Changing a nanobody against a Sphingomonas phasin domain

The target is a phasin domain-containing protein from Sphingomonas: MQGVPAQAGGQQTVEAGFSAPESLAPAIETYLGCLGPTMQGISRKAGPQFADGMRKVVDQTLEHCAPSRAKARRLGLRLIQGDAKVAAADREATVDHTLAEIDAVFRRMPDQLPPEERPEAEKARP

The starting nanobody, numbered sequentially along its chain: EVQLAESGGGLVEPGGSLRLSCAASGRDIIVPNMGWGRQAPGKQRELVATINFFGYAYYVDSVKGRFTISRDNAKNTVYLQMNSLKPEDTAVYYCNAFILSAGRLGYSSWGQGTQVTVSS

Folding the sequences together gives this model.
């Protein structure tokens, strides 16, 4: 289960973390190394956005980093071969699940804006 | 691992202001959400404010109009500007963040806390 620390209406939502085999750390680093700077750059150009605009930023980020995701997958499949903690039958699925969980975190970001918030260009600037 | 380092707490008179900061440090991390919670003596920790990567903020009603959350994505740092402070704002303020890192993928973390005391 993933999410962000947020409280709306008096209920705190704390994301349960998820983990991946340590063997995949270099592959994860490859993918995050594209995602972070790319989203930061696109977001800076777009300025503050509503949920639709944020979805576009996320989609553009994921599209831009698709080659890095593919590189991370290839690296991850090589790395996980040596991981005795992951059964051979599960290795490909584990790599794919790890990358999909990262994607899901990014896709979920636009949905965390409270529906009732009005975009007064957000008090202009956070 | 990833460290959350808070600063800026202190003693201030009613009506005064304080600015809290919290930096998330670590190698190749992404911080989709950051925020602040607080815990007054004898009370449960409550959310104060959150801000997502895009700069959209949420505040609990008791601080709206007085507190402003902001973030600097280049530094992975969140700020809380607290104006018009009241004695009931006295609490330990905790930084909160949801973090993506290569070492531990996807988790929420809390800082050590910084004391804010509003008293005459």
């Amino acid at each position: 289960m993933q999410g962000v620390p947020a409280q709306a209406g008096g209920q705190q939502t704390v994301e349960a973390g998820f983990s991946a085999p340590e063997s995949l750390a270099p592959a994860i680093e490859t993918y995050l190394g594209c995602l972070g700077p790319t989203m930061q750059g696109i977001s800076r150009k777009a300025g503050p956005q509503f949920a639709d605009g944020m979805r576009k930023v996320v989609d553009q980020t994921l599209e831009h980093c698709a080659p890095s995701r593919a590189k991370a997958r290839r690296l991850g499949l090589r790395l996980i071969q040596g991981d005795a903690k992951v059964a051979a039958a599960d290795r490909e699925a584990t790599v794919d699940h790890t990358l999909a969980e990262i994607d899901a975190v990014f896709r979920r970001m636009p949905d965390q804006l409270p529906p009732e918030e009005r975009p007064e260009a957000e008090k202009a600037r956070p | 691992e990833v460290q959350l380092a808070e600063s800026g707490g202190g003693l201030v008179e009613p009506g005064g202001s304080l600015r809290l900061s919290c930096a998330a440090s670590g190698r190749d991390i992404i911080v989709p959400n950051m925020g602040w919670g607080r815990q007054a003596p004898g009370k449960q920790r409550e959310l104060v404010a959150t801000i997502n990567f895009f700069g959209y903020a949420y505040y609990v009603d008791s601080v709206k109009g007085r507190f402003t959350i902001s973030r600097d994505n280049a530094k992975n740092t969140v700020y809380l500007q607290m104006n018009s402070l009241k004695p009931e704002d006295t609490a330990v303020y905790y930084c909160n963040a949801f973090i993506l890192s290569a070492g531990r993928l996807g988790y929420s973390s809390w800082g050590q806390g910084t004391q804010v005391t509003v008293s005459s």

All structures and outcomes here come from computation, and none has been measured.

The starting design is the first template, meaning the best design so far. In its CDR1, Pro32 rests against target Met109. What does p.Pro32Ala do?

Result: The variant is predicted to bind far more weakly and has no reliable placement on the target. Proline may both supply a nonpolar contact and hold the loop in shape. Pro32 stays.

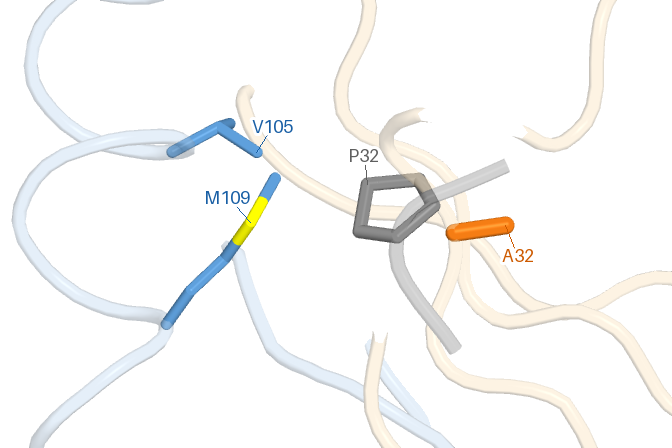
The p.Pro32Ala variant is overlaid on the template's pose near target Val105 and Met109, with the old side chain gray, the new one orange and target residues blue. These views use one predicted model apiece and draw its polar contacts as dashes; the text counts only contacts that most of the models share.

Binder Tyr107, in CDR3, only grazes target Gly17. How does the smaller, polar side chain of p.Tyr107Asn fare?

Result: Predicted binding is weaker, again with an uncertain pose. So faint a contact does not explain the loss, though the ring might support the loop itself. The template is unchanged.

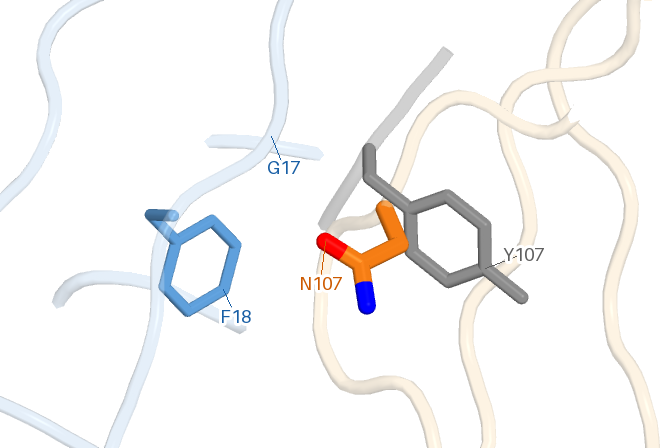
The change p.Tyr107Asn is shown with target Gly17 and Phe18.

Also in CDR3, Ala102 lies against Ala25, Ile28 and Glu29 of a target helix. What happens when p.Ala102Pro puts a ring there?

Result: This variant is predicted to bind more tightly and becomes the template. The pose shifts, and Pro102 meets target Glu29 and Leu32. Binder Arg27 loses its salt bridge to Glu29, but backbone hydrogen bonds form from binder Val2 and Leu4 to target Gln12, and from binder Ser108 to target Glu15. Proline may stiffen the loop in a shape that suits these pairings.

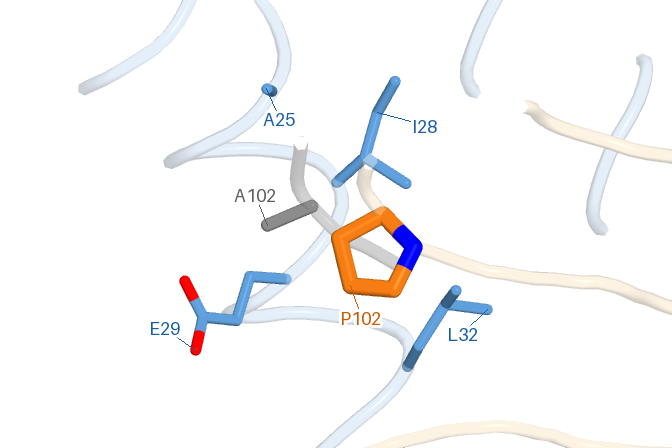
The change p.Ala102Pro is shown with target Ala25, Ile28, Glu29 and Leu32.

The binder's Leu100, in CDR3, sits among target Leu32, Val105 and Phe106. What follows from p.Leu100His?

Result: Much weaker binding is predicted, so leucine remains. Histidine keeps only the Val105 contact, and binder Leu4, Trp110 and Gln112 lose interactions with the target's N-terminal stretch. A flat, polar ring probably fits this oily patch poorly.

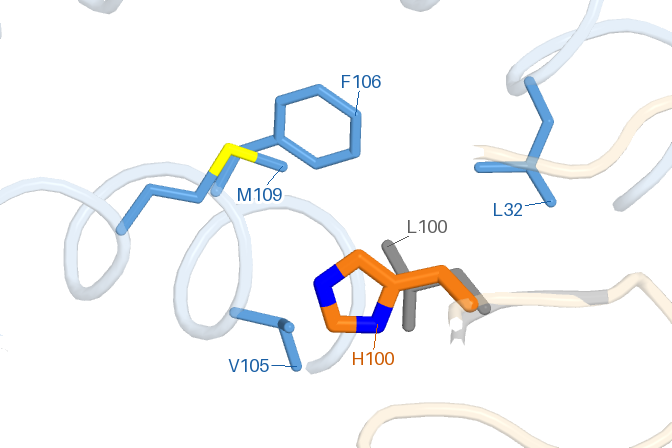
The change p.Leu100His is shown with target Leu32, Val105, Phe106 and Met109.

From CDR1, Ile30 contacts target Leu32, Leu35, Gly36 and Phe106. Threonine is branched in the same way, but smaller and polar. How does p.Ile30Thr compare?

Result: It is predicted to bind more weakly and is set aside. Thr30 merely brushes Leu32, Gly36 and Phe106, and the shifted binder loses backbone bonds to target Gln12 and Phe18. Isoleucine's nonpolar bulk seems necessary to fill this space.

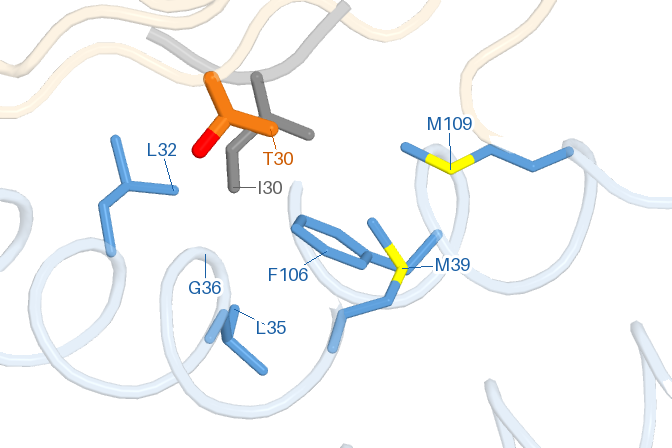
The change p.Ile30Thr is shown with target Leu32, Leu35, Gly36 and Phe106.

Ser108 of CDR3 touches target Glu15, and their backbones share a hydrogen bond. Does the added methyl group of p.Ser108Thr matter?

Result: Predicted binding is about the same, and the template keeps serine. Threonine preserves both interactions, as is plausible when the hydrogen bond belongs to the main chain.

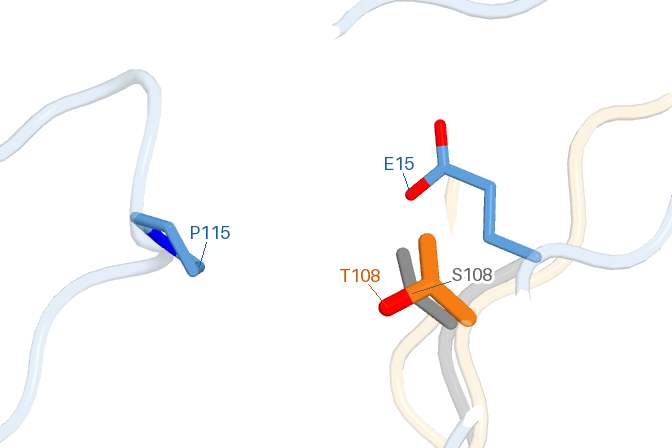
The change p.Ser108Thr is shown with target Glu15 and Pro115.

In CDR3, Leu105 pairs its backbone with target Phe18 and nestles against Phe18, Ile28 and Ile102. What comes of swapping it for an isomer, p.Leu105Ile?

Result: The variant is expected to bind more tightly, and Ile105 enters the template. It retains the interactions with Phe18 and Ile102 and trades Ile28 for target Glu101. The pose moves, costing the bonds from binder Val2 and Leu4 to target Gln12, so the contacts alone do not explain the gain. Branching close to the backbone may favor the extended shape that pairs with Phe18.

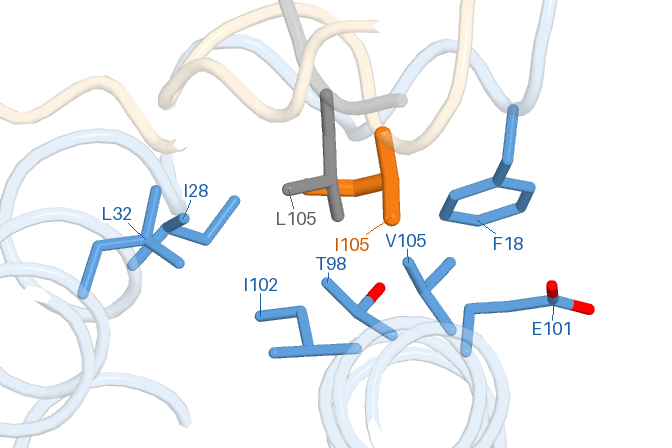
The change p.Leu105Ile is shown with target Phe18, Ile28, Glu101 and Ile102.

Binder Ile105 now adjoins target Phe18, Glu101 and Ile102. What is the effect of an aromatic ring here, p.Ile105Tyr?

Result: A large drop in binding is predicted, and isoleucine stays. Tyrosine lies against target Phe18, Ser19, Ala20 and Ile28, without the backbone bond to Phe18. The pose shifts and some contacts form elsewhere, but binder Ser108 lets go of target Glu15. The ring is probably too bulky to fit while the backbones stay paired.

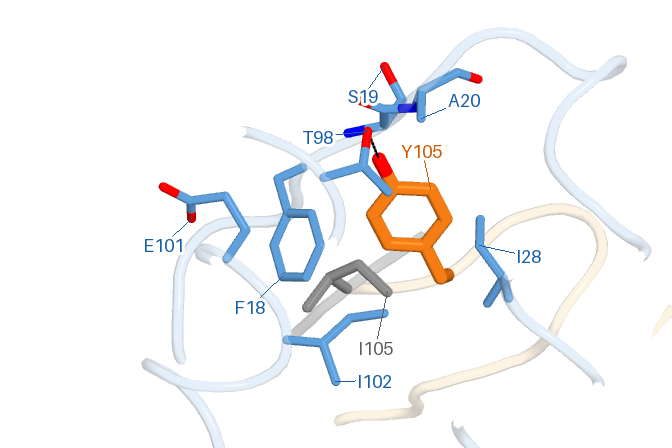
The change p.Ile105Tyr is shown with target Phe18, Ser19, Ala20, Ile28 and Ile102.

In the present template, Tyr107 leans on target Ala16. What about introducing a negative charge with p.Tyr107Glu?

Result: This variant is predicted to bind more weakly and is dropped. Glutamate hydrogen-bonds to target Thr13 and binder Tyr56 gains bonds to the target backbone, while binder Ser108 stops packing against target Glu15. Since asparagine also lowered predicted binding, the aromatic ring may offer support that smaller polar groups cannot.

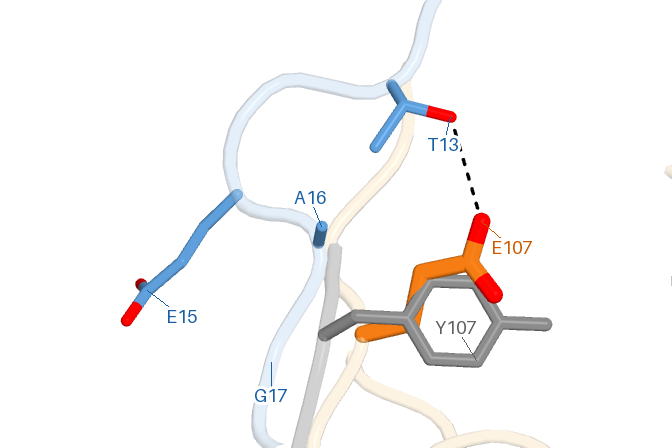
The change p.Tyr107Glu is shown with target Thr13, Glu15, Ala16 and Gly17.

Binder Ser108 now pairs through its backbone with target Val14 and Glu15, and also touches Glu15. How does a long, nonpolar side chain perform in p.Ser108Met?

Result: There is little difference in predicted binding, so serine is retained. Methionine keeps the pairing and adds contacts with target Met1 and Val14. As with threonine, the main chain appears to matter more than the side chain.

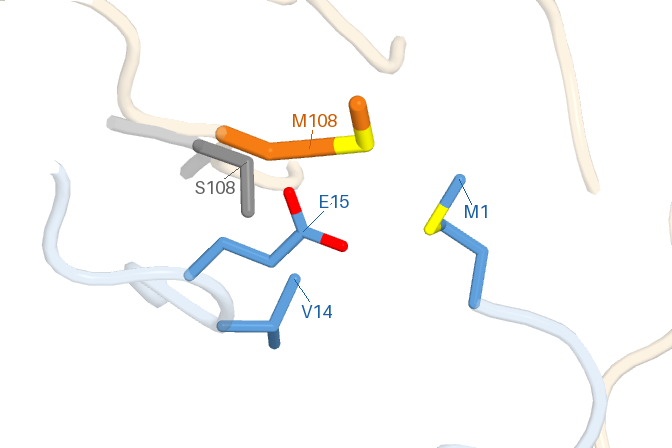
The change p.Ser108Met is shown with target Met1, Val14 and Glu15.

Over in CDR2, Phe54 covers target Met54, Val57 and Met109. What does the smaller side chain of p.Phe54Val bring?

Result: The variant is predicted to bind about as well as the template, which keeps Phe54. The pose adjusts, and valine reaches only Met54. A small hydrophobic group may be enough here, though the contacts do not show what offsets the lost packing.

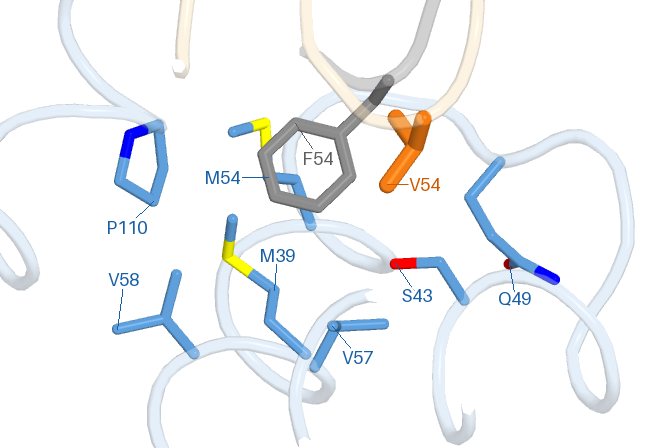
The change p.Phe54Val is shown with target Met54, Val57 and Val58.

Gly103 of CDR3 has a backbone hydrogen bond with target Ala20. What happens when p.Gly103His gives it a side chain?

Result: Tighter binding is predicted, and His103 is carried forward. The Ala20 bond survives, and histidine adds a hydrogen bond to target Glu22. Elsewhere, binder Arg104 bonds to target Thr13, binder Tyr56 bonds to the backbone of target Gln49, and binder Asn73 meets target Gln40. Offering a hydrogen-bond donor to an acidic neighbor likely contributes to the gain.

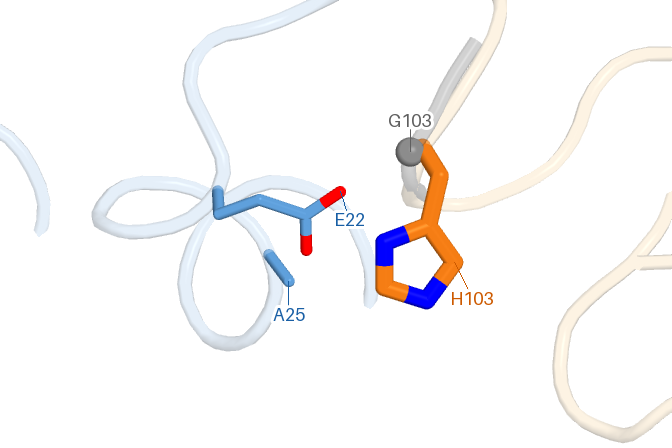
The change p.Gly103His is shown with target Glu22 and Ala25.

Tyr56, in CDR2, spreads across target Pro48, Gln49, Phe50 and Met54, as well as bonding to the Gln49 backbone. Where does p.Tyr56Lys leave the design?

Result: Predicted binding hardly moves, and tyrosine stays. Lysine touches only Met54, so the ring's contacts with the target loop seem dispensable despite their extent.

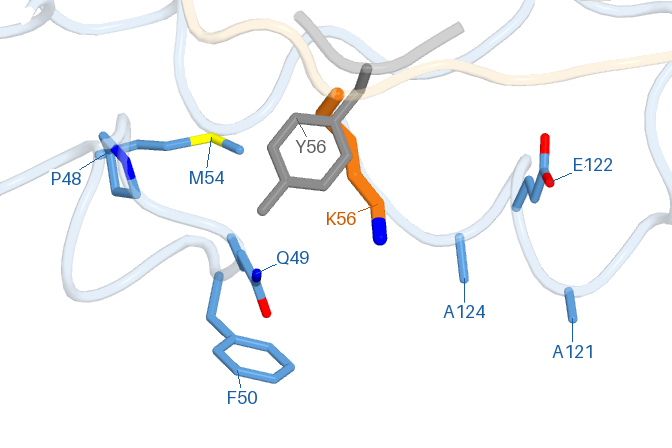
The change p.Tyr56Lys is shown with target Pro48, Gln49, Phe50 and Met54.

Binder Ser108 still pairs with target Val14 and Glu15, and has a further hydrogen bond to the Glu15 backbone. How does p.Ser108Thr behave in this newer template?

Result: Once more the prediction is essentially level, and the template stands. This time threonine only rests on Val14, without the hydrogen bonds, and binder Val2 and Leu4 release target Gln11. That tempers the earlier reading: the position tolerates changes, but even its backbone pairing may not be essential.

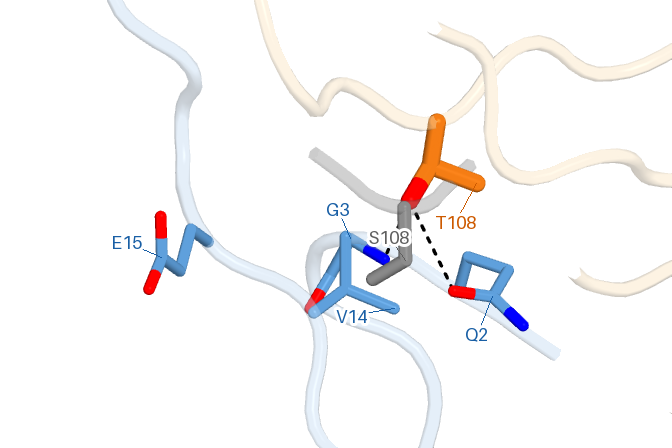
The change p.Ser108Thr is shown with target Gln2, Gly3, Val14 and Glu15.

Gly106, in CDR3, makes only glancing contact with target Gly17 and Val105. What does a methyl group do in p.Gly106Ala?

Result: The variant is predicted to bind more weakly, so glycine remains. Alanine gains a backbone bond with Gly17, and nearby binder residues add packing on the target helix. However, binder His103 loses its bond to target Ala20, binder Ile105 leaves target Glu101, and binder Tyr107 leaves target Ala16. Glycine may permit a backbone shape that places all these neighbors well.

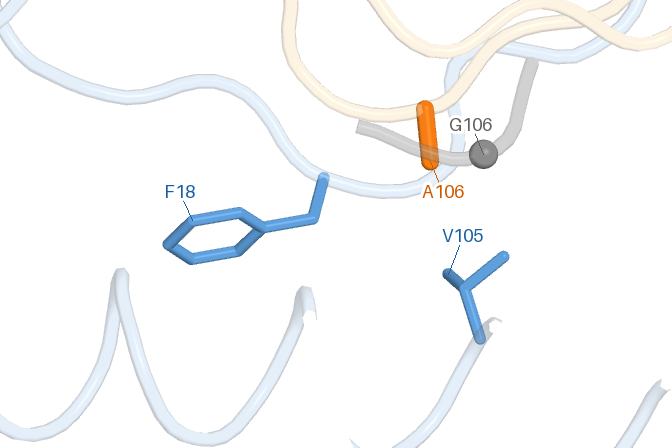
The change p.Gly106Ala is shown with target Phe18 and Val105.

Tyr58 of CDR2 just skims target Glu116 and Glu117. Does p.Tyr58Ile make a difference?

Result: Binding is predicted to be comparable, and the change is not adopted. Isoleucine finds no lasting partner on the target. Binder Arg104 gains a bond to the backbone of target Ala16, while binder Tyr56 and Asn73 lose contacts. Position 58 probably lies at the margin of the interface.

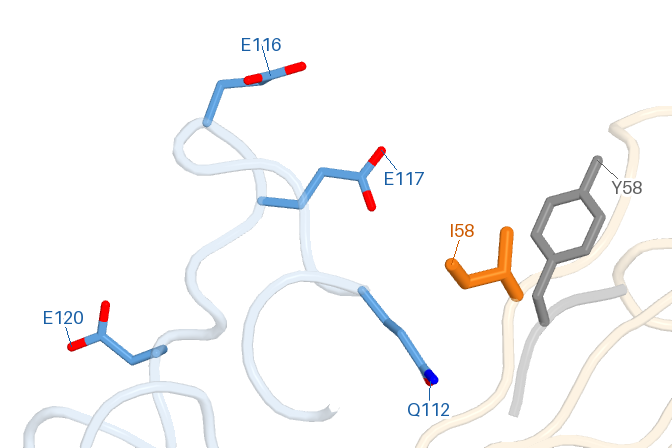
The change p.Tyr58Ile is shown with target Gln112, Glu116, Glu117 and Glu120.

Phe98, in CDR3, sits against target Val105. What about adding a hydroxyl group through p.Phe98Tyr?

Result: No clear change in binding is predicted, and Phe98 is kept. Tyrosine holds the same Val105 contact, although binder Asn73 parts from target Gln40. The shared ring appears to do the work.

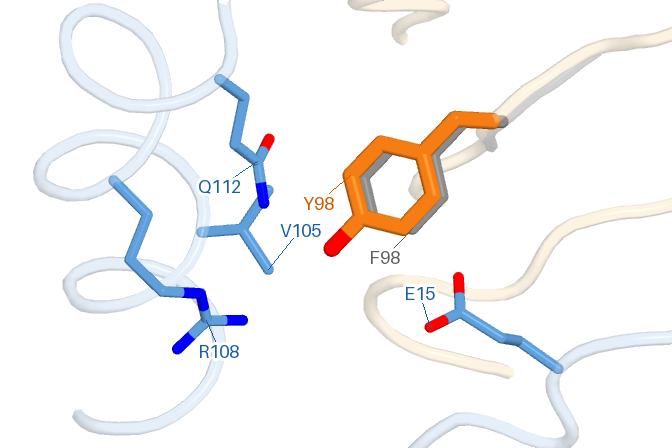
The change p.Phe98Tyr is shown with target Glu15, Val105, Arg108 and Gln112.

Binder Ile105 still pairs with target Phe18 and contacts Phe18, Glu101 and Ile102. With His103 now nearby, what does the reversal p.Ile105Leu do?

Result: It is predicted to bind more weakly, and the template keeps isoleucine. Leucine maintains the Phe18 bond but again touches target Ile28 in place of Glu101. As the pose shifts, binder His103 loses its bond to target Ala20, binder Pro102 moves from target Ile28 to Leu32, and binder Phe98 leaves target Val105. The preference for isoleucine in both settings suggests that side-chain shape helps position the whole loop.

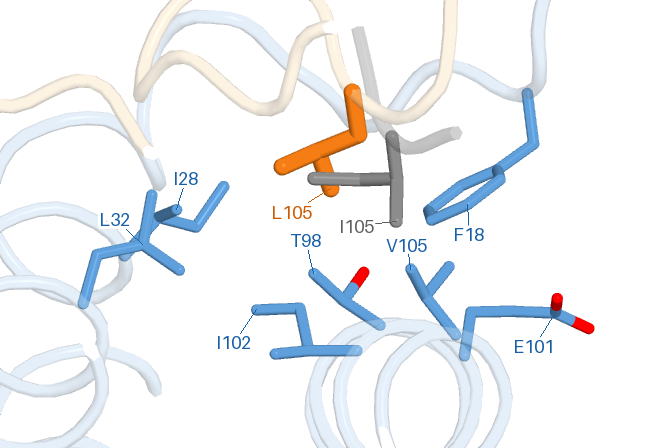
The change p.Ile105Leu is shown with target Phe18, Ile28, Glu101 and Ile102.

The best design overall combines p.Ala102Pro, p.Gly103His and p.Leu105Ile. It has a confidently modelled interface and is predicted to bind far more tightly than the starting nanobody.

Its sequence is: EVQLAESGGGLVEPGGSLRLSCAASGRDIIVPNMGWGRQAPGKQRELVATINFFGYAYYVDSVKGRFTISRDNAKNTVYLQMNSLKPEDTAVYYCNAFILSPHRIGYSSWGQGTQVTVSS

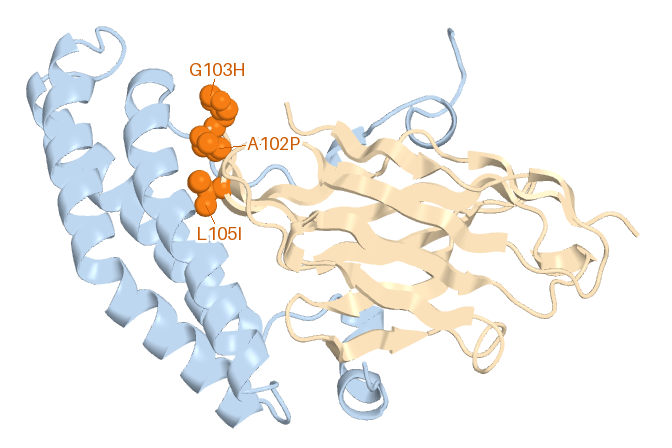
The whole final complex is shown with the target pale blue, the binder pale orange and the side chains that differ from the start as orange spheres.

What, then, does this target want from a binder? The predictions favor nonpolar side chains on the helical surface around target Leu32, Val105, Phe106 and Met109, supplied by binder Ile30, Pro32 and Leu100. They also favor a CDR3 shaped to lie along target residues 14 to 20. That loop does best with proline at 102 against the helix, histidine at 103 within reach of target Glu22, and isoleucine at 105 between target Phe18 and Ile102, followed by glycine at 106 and tyrosine at 107.

Binder positions 54, 56, 58, 98 and 108 tolerate the changes tried, without a predicted gain. The predictions argue against polar residues at binder positions 30 and 100, alanine at 32 or 106, a bulky ring at 105, and smaller polar replacements for Tyr107. A new hydrogen bond is not enough by itself: the favored designs keep the hydrophobic patch filled and CDR3 paired with the backbone of target Phe18 and Ala20.